# Reviewing a helical minibinder against a fungal bHLH protein

This site asks a binder to cover a long, largely hydrophobic helical surface while accommodating the lysine, arginine and glutamate side chains scattered along it. The target is a BHLH domain-containing protein from Sordariomycetes, and the binder is a 66-residue minibinder with two helices.

Target sequence: MAAPSQQAPPPGPGLEEGDRPRPLTEAEKKANHIASAEQKRRQAIREGFDRLSEIVPGLKGQARSEALVLKKTLDFARQLMQERKALIEELDALGEHVDSEIRL

Starting binder: MSSKRAIERLNKLTQALREIIDPLFDAAVNWVAARKDKGDDDDKDAREITEAIEELMRLAARQKKD

Predicted starting complex, target first:
């Protein structure tokens, strides 16, 4: 059975102040909400970096620092914009119509 | 035919940019902001990334003049 002389607390890390569970105060509820929101933000950031690593050549499957991932992705985007501009200039020189929405 | 292929490539590049720009900008701006919140204004990587963001924005702005 359970431990003999104790009312078994729930198995939560961070239970202190003895063995009894207690209701959370409003300050504790607010702190828990902030920590949960911060965890969700960190997960969203991690998922964003994983997506970038799959898109950018040379990053897939590599353990990279966040700074390196950002630098490589920004350089990749710069190269795409430069190639895009060159294509628009080539099509304009040929007299081809390029939709104004695409020119953005 | 050649013009059609150039238009197809242009559409592919445009789509690729649209897919990466928002997650890239969000990740980079949030990353730089987190470094500034720590008071680490001498962070070389944060400066380099900020400069790269500004260069990308300058390239996007210049396309209208051609």
């Amino acid at each position: 059975m359970a431990a003999p002389s104790q009312q078994a607390p729930p198995p939560g890390p961070g239970l202190e102040e003895g063995d009894r569970p207690r209701p959370l105060t409003e300050a504790e509820k607010k702190a828990n909400h902030i920590a949960s929101a911060e965890q969700k933000r960190r997960q969203a950031i991690r998922e964003g970096f994983d997506r970038l690593s799959e898109i950018v050549p040379g990053l897939k499957g590599q353990a990279r620092s966040e700074a390196l991932v950002l630098k490589k992705t920004l350089d990749f985007a710069r190269q795409l914009m430069q190639e895009r501009k060159a294509l628009i200039e080539e099509l304009d020189a040929l007299g081809e119509h390029v939709d104004s929405e695409i020119r953005l | 035919m050649s013009s059609k292929r150039a238009i197809e490539r242009l559409n592919k590049l445009t789509q690729a940019l649209r897919e990466i720009i928002d997650p890239l900008f969000d990740a980079a701006v949030n990353w730089v902001a987190a470094r500034k919140d720590k008071g680490d204004d001498d962070d070389k990587d944060a400066r380099e990334i900020t400069e790269a963001i500004e260069e990308l924005m300058r390239l996007a702005a210049r396309q209208k003049k051609d």

All structures and binding changes here come from a computer model, with nothing measured. Each mutant carries replacements in the binder and is compared with the best design so far, initially the starting one.

## Along the binder's two helices

With L10R+E48I+I53R+E55Y, the modelled interface deteriorates. No reliable pose emerges, so the new contacts are unknown. Binder Leu10 originally rests on target Arg84, Ile88 and Ile102, and binder Ile53 on target Leu74, so charging these positions may be costly. Binder Glu48 also gives up its salt bridge to target Lys71.

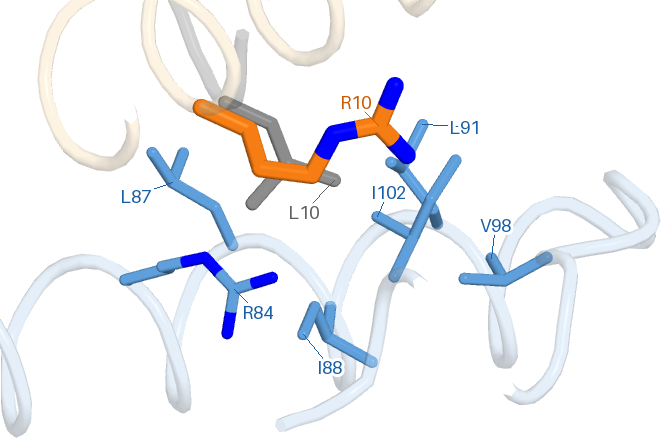
L10R near target Arg84, Ile88 and Ile102, with the old side chain gray, the new one orange and target residues blue. In every panel, a dashed line is a polar contact in that particular model; the text counts only contacts that most of the models share.

L17M+I20S+N30T+A60L leaves the modelled interface about level. Binder Met17 keeps target Met81 but trades Ala77 and Leu80 for Arg84, while the small Ser20 keeps target Ile55 and loses Phe76. Binder Thr30 picks up target Ile45, and Leu60 stays on target Met81. Gains and losses may cancel.

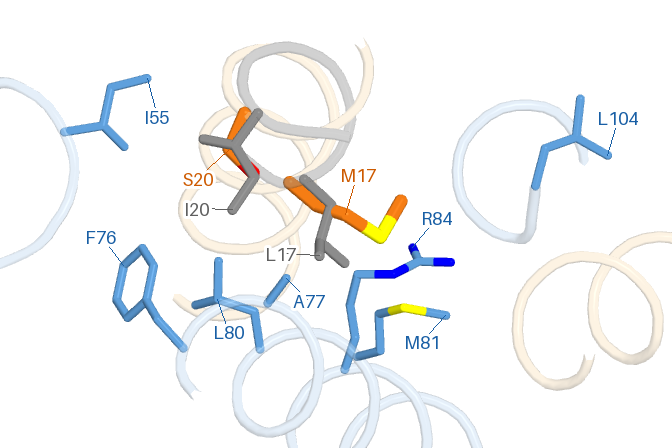
L17M and I20S with target Ile55, Phe76, Ala77, Leu80, Met81 and Arg84.

The L10I+D45E mutant is predicted to bind more tightly and becomes the best design so far. Binder Ile10 exchanges target Arg84 for Leu87 while keeping Ile88 and Ile102, an entirely aliphatic setting that plausibly suits it. Binder Thr14 and Leu17 gain packing on Ile102 and Leu104 in the target's C-terminal loop. Binder Glu45 lacks the aspartate's salt bridge to target Lys71, and the two replacements' effects cannot be separated.

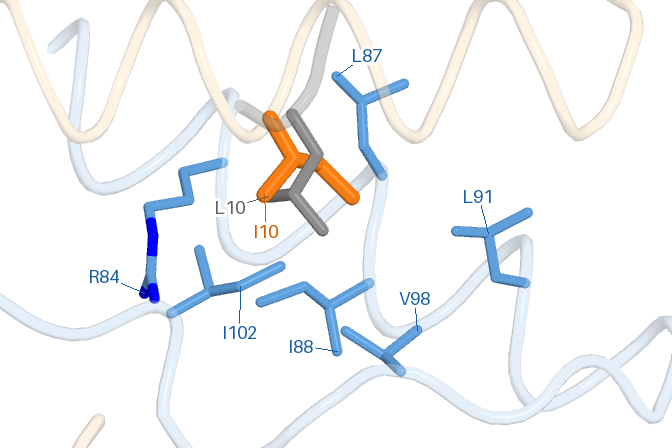
L10I among target Arg84, Leu87, Ile88 and Ile102.

K38D+A52L weakens predicted binding. Binder position 38 has no steady contact either way, and Leu52 touches target Leu74 just as the alanine does. The new packing on the target's loop disappears, as does that of binder Trp31 on target Phe49. The larger leucine may shift the fit, but the cause is unclear.

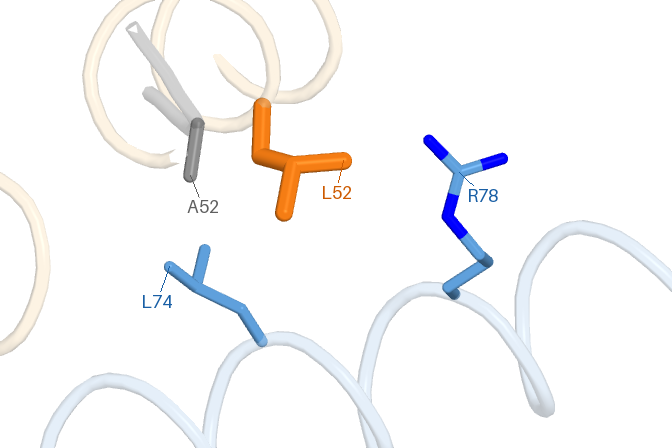
A52L beside target Leu74 and Arg78.

For P23L+L24M+N30K+Q63L, predicted binding is essentially unchanged. Binder positions 23 and 30 keep their partners, and Met24 swaps target Leu52 for Leu70. Binder Leu63 packs on target Met81 and Arg84, where glutamine makes hydrogen bonds, apparently an even trade.

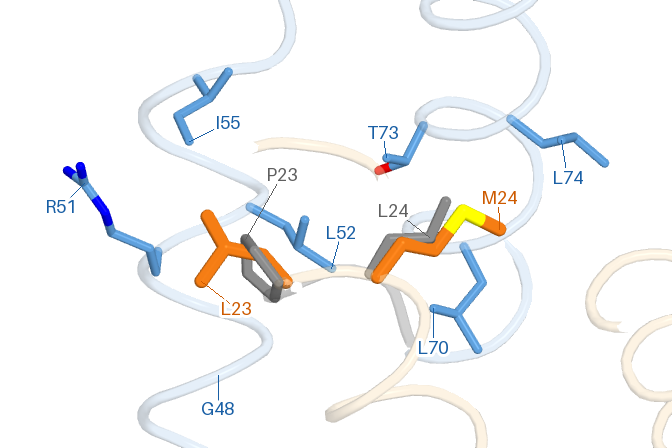
P23L and L24M with target Arg51, Leu52, Leu70, Thr73 and Leu74.

## Around target Leu70 to Met81

The modelled interface deteriorates sharply with A6P+E19Q+W31Q+L56K. Binder Gln31 loses the tryptophan's packing on target Phe49 and Glu66, and its hydrogen bond to Glu66. Binder Lys56 abandons target Leu74, Ala77, Arg78 and Met81, perhaps repelled by the arginine. Binder Pro6 still touches target Leu91 but may strain its own helix, while position 19 remains marginal. Several of these could contribute.

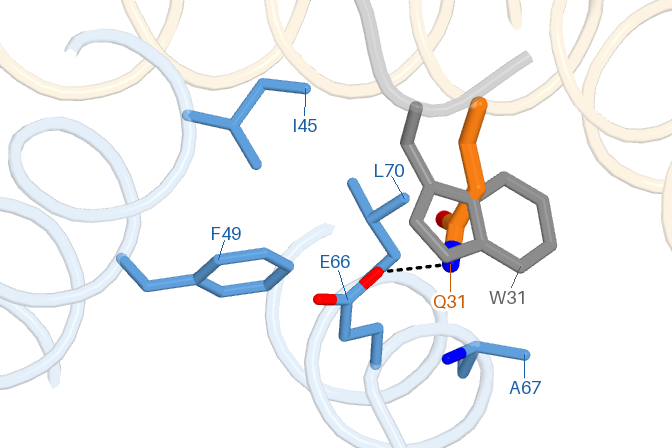
W31Q facing target Phe49, Glu66, Ala67 and Leu70.

L17I+I20L+A34Q+K38D improves the modelled interface, and all four replacements are carried forward. Binder Leu20 adds target Thr73 and Ala77 to the isoleucine's partners, Ile55 and Phe76. Binder Ile17 releases Ala77 but keeps target Leu80, Met81 and Leu104. Since binder Gln34 only grazes the target and Asp38 makes no steady contact, better packing by the isomeric pair is the likeliest explanation, though neither is tested alone.

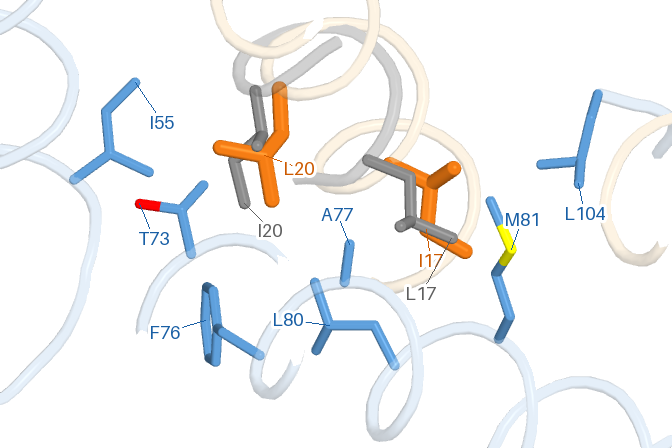
L17I and I20L against target Ile55, Thr73, Phe76, Ala77, Leu80 and Met81.

P23E+L56Q makes little difference to predicted binding. Binder Glu23 trades packing on target Arg51 and Leu52 for a salt bridge to Arg51. Binder Gln56 keeps target Met81, touches Leu74 and hydrogen-bonds to Arg78. These polar interactions may offset the hydrophobic contact given up.

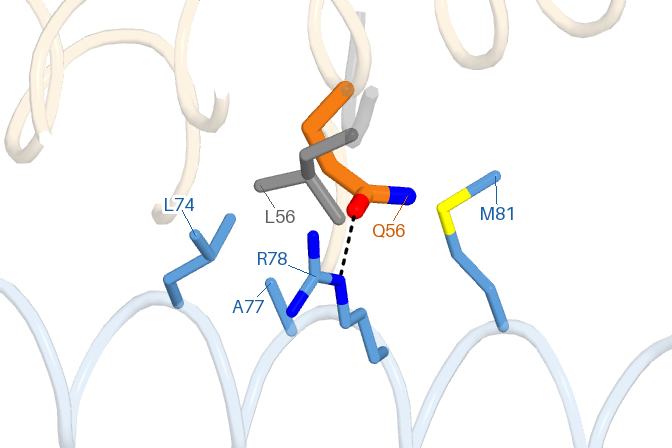
L56Q with target Leu74, Ala77, Arg78 and Met81.

A52L+L56D is predicted to bind more weakly. Binder Leu52 makes fuller contact with target Leu74, and Asp56 forms a salt bridge with target Arg78, but the packing of position 56 on target Ala77 and Met81 is gone. Unlike glutamine, a short charged side chain seems unable to cover this patch, although A52L may share the cost.

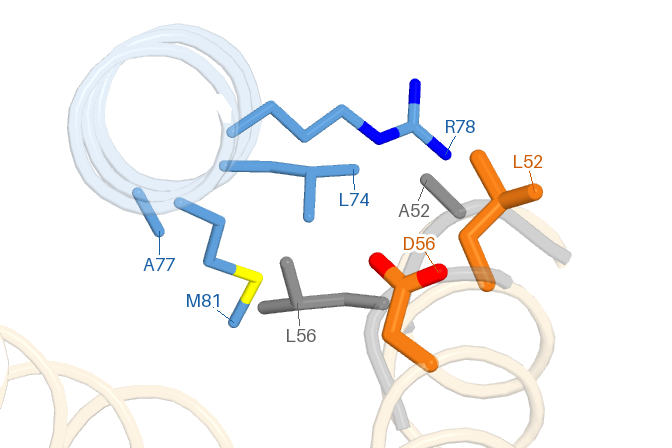
A52L and L56D near target Leu74, Ala77, Arg78 and Met81.

Predicted binding also weakens with R18K+L24V. Binder Lys18 loses the arginine's hydrogen bond to the backbone of target Arg103. Binder Val24 only brushes target Thr73 and Leu74, where leucine packs, suggesting that it is too short. Either loss could matter.

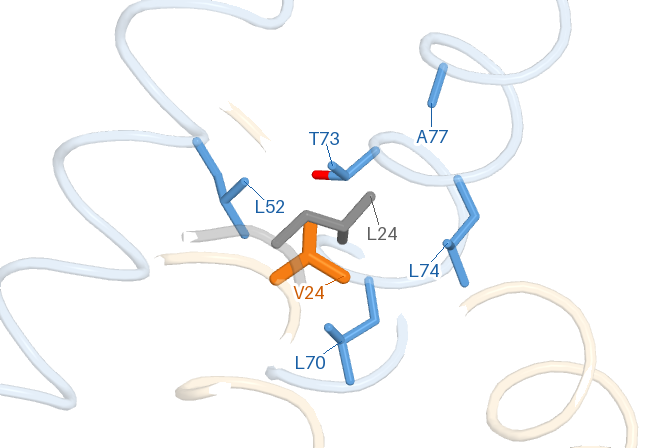
L24V facing target Leu52, Leu70, Thr73 and Leu74.

## The binder's first helix, from target Glu83 to Leu52

With L13Y+E45D, the modelled interface deteriorates. Binder Tyr13 keeps the leucine's partners, adds target Leu87 and hydrogen-bonds to target Glu83, but binder Arg9 loses its salt bridge to that glutamate. Binder Asp45 keeps the salt bridge to target Lys71 that Glu45 has by now formed. The bulky ring may gain its contacts at its neighbours' expense.

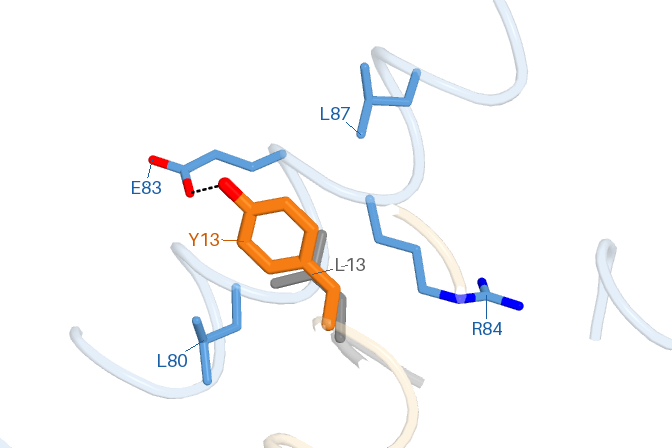
L13Y with target Leu80, Glu83, Arg84 and Leu87.

L20F+E45Y is predicted to bind much more weakly. Binder Phe20 retains the leucine's contacts and adds target Leu80, whereas Tyr45 loses target Ala67 and the salt bridge to Lys71. Binder contacts with the target's loop also fall away. Crowding by the phenyl ring and the loss of the acid are both plausible causes.

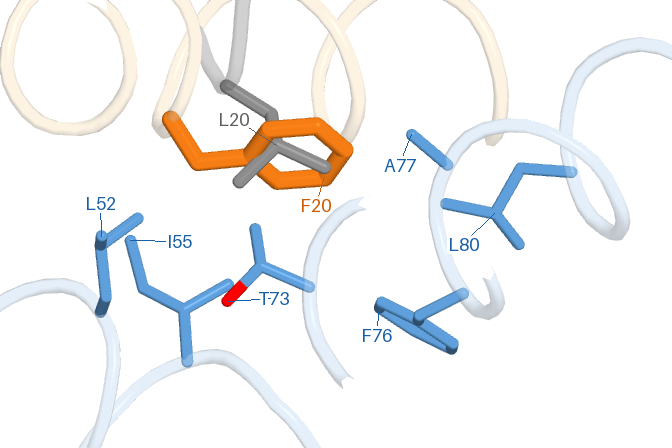
L20F among target Ile55, Thr73, Phe76, Ala77 and Leu80.

L20S+L24H brings a large deterioration of the modelled interface, with no dependable pose. The two binder leucines cover target Ile55, Thr73, Leu74, Phe76 and Ala77, and polar replacements probably leave this surface poorly buried. Ser20 appears earlier in a mutant with no net change, so His24 or the combined loss is more suspect than serine alone.

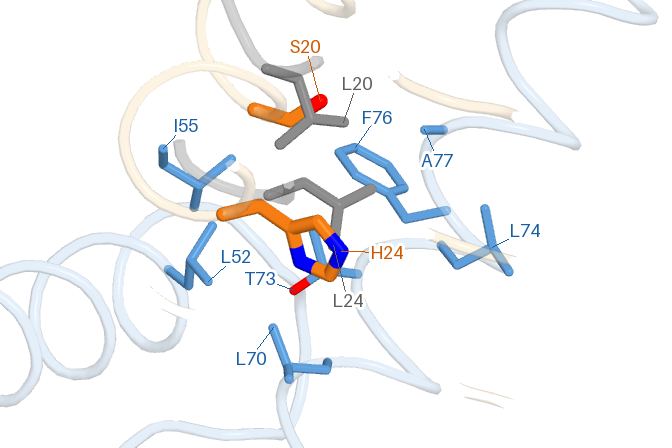
L20S and L24H with target Ile55, Thr73, Leu74, Phe76 and Ala77.

P23L+D37R tightens predicted binding, making this the best design so far. Binder Leu23 has the same partners as proline, target Arg51 and Leu52, and position 37 has no steady contact before or after. Elsewhere, binder Leu24 gains target Leu70 and binder Arg18 gains target Leu104, while binder Leu20 loses target Ile55. Removing a mid-helix proline may help the helix settle, but P23L also occurs in an earlier neutral mutant, so its role is uncertain.

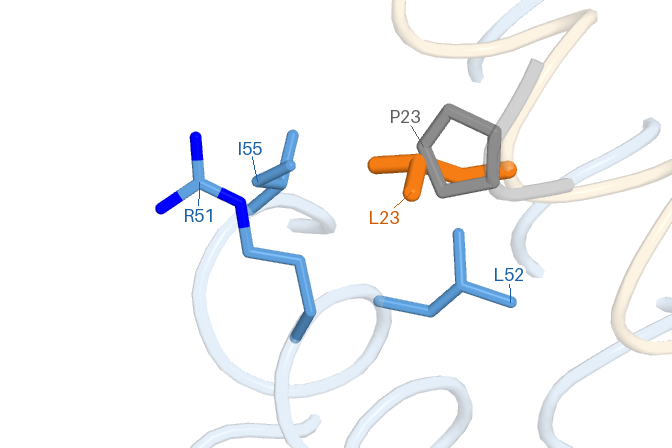
P23L beside target Arg51, Leu52 and Ile55.

## Where both binder helices meet the target

The modelled interface holds roughly steady with L24M+Q63L. Binder Met24 keeps target Leu70, Thr73 and Leu74 and also reaches Leu52. Binder Leu63 packs on target Met81 but gives up target Leu104 and the hydrogen bond to Arg84, which may balance that gain.

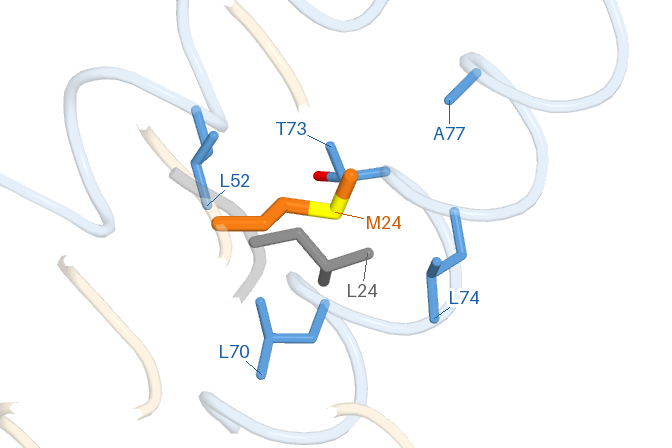
L24M with target Leu52, Leu70, Thr73 and Leu74.

L24M+A52L likewise leaves predicted binding about the same. Binder Met24 again adds target Leu52, while the new leucine at binder position 52 lies on target Leu70 and Lys71 instead of the alanine's Leu74. Some contacts with the target's loop are lost. Leucine at this position can evidently be accommodated, with no net benefit here.

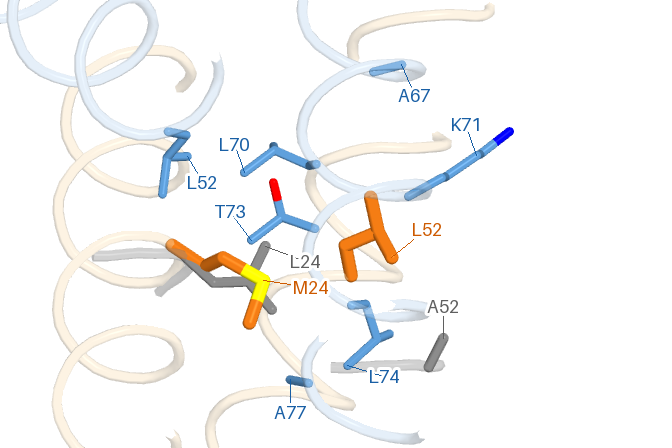
L24M and A52L with target Leu52, Leu70, Lys71, Thr73 and Leu74.

## What this target wants from a binder

The best design overall carries L10I+L17I+I20L+P23L+A34Q+D37R+K38D+D45E. It is predicted to bind far more tightly than the starting binder, with a confidently modelled interface.

Final binder: MSSKRAIERINKLTQAIRELIDLLFDAAVNWVAQRKRDGDDDDKEAREITEAIEELMRLAARQKKD

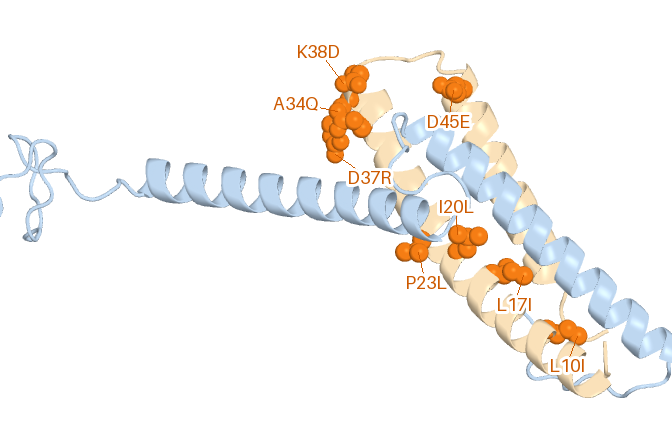
The final complex, with the target pale blue, the binder pale orange and side chains that differ from the start as orange spheres.

The predictions favor a stripe of medium-sized aliphatic side chains along the binder's first helix: Ile10 against target Leu87, Ile88 and Ile102, Leu13 and Ile17 around target Leu80, Leu20 over target Phe76 and Ala77, and Leu23 on target Leu52. Binder position 24 suits leucine or methionine against target Leu70 and Leu74. Binder Trp31 covers target Phe49 and Leu70, and binder Leu56 covers target Met81, where glutamine also seems tolerable.

Around this stripe, the favored design keeps an acid at binder position 45 for target Lys71, binder Arg9 for target Glu83, and binder Arg18 for the backbone of target Arg103.

Because replacements always come in groups, the cautions are inferences. The predictions argue against charges at binder positions 10, 53 and 56, aromatic rings at 13, 20 and 45, valine or histidine at 24, and removal of Trp31. An added contact or salt bridge is a poor guide on this surface if it comes at the cost of the packing around it.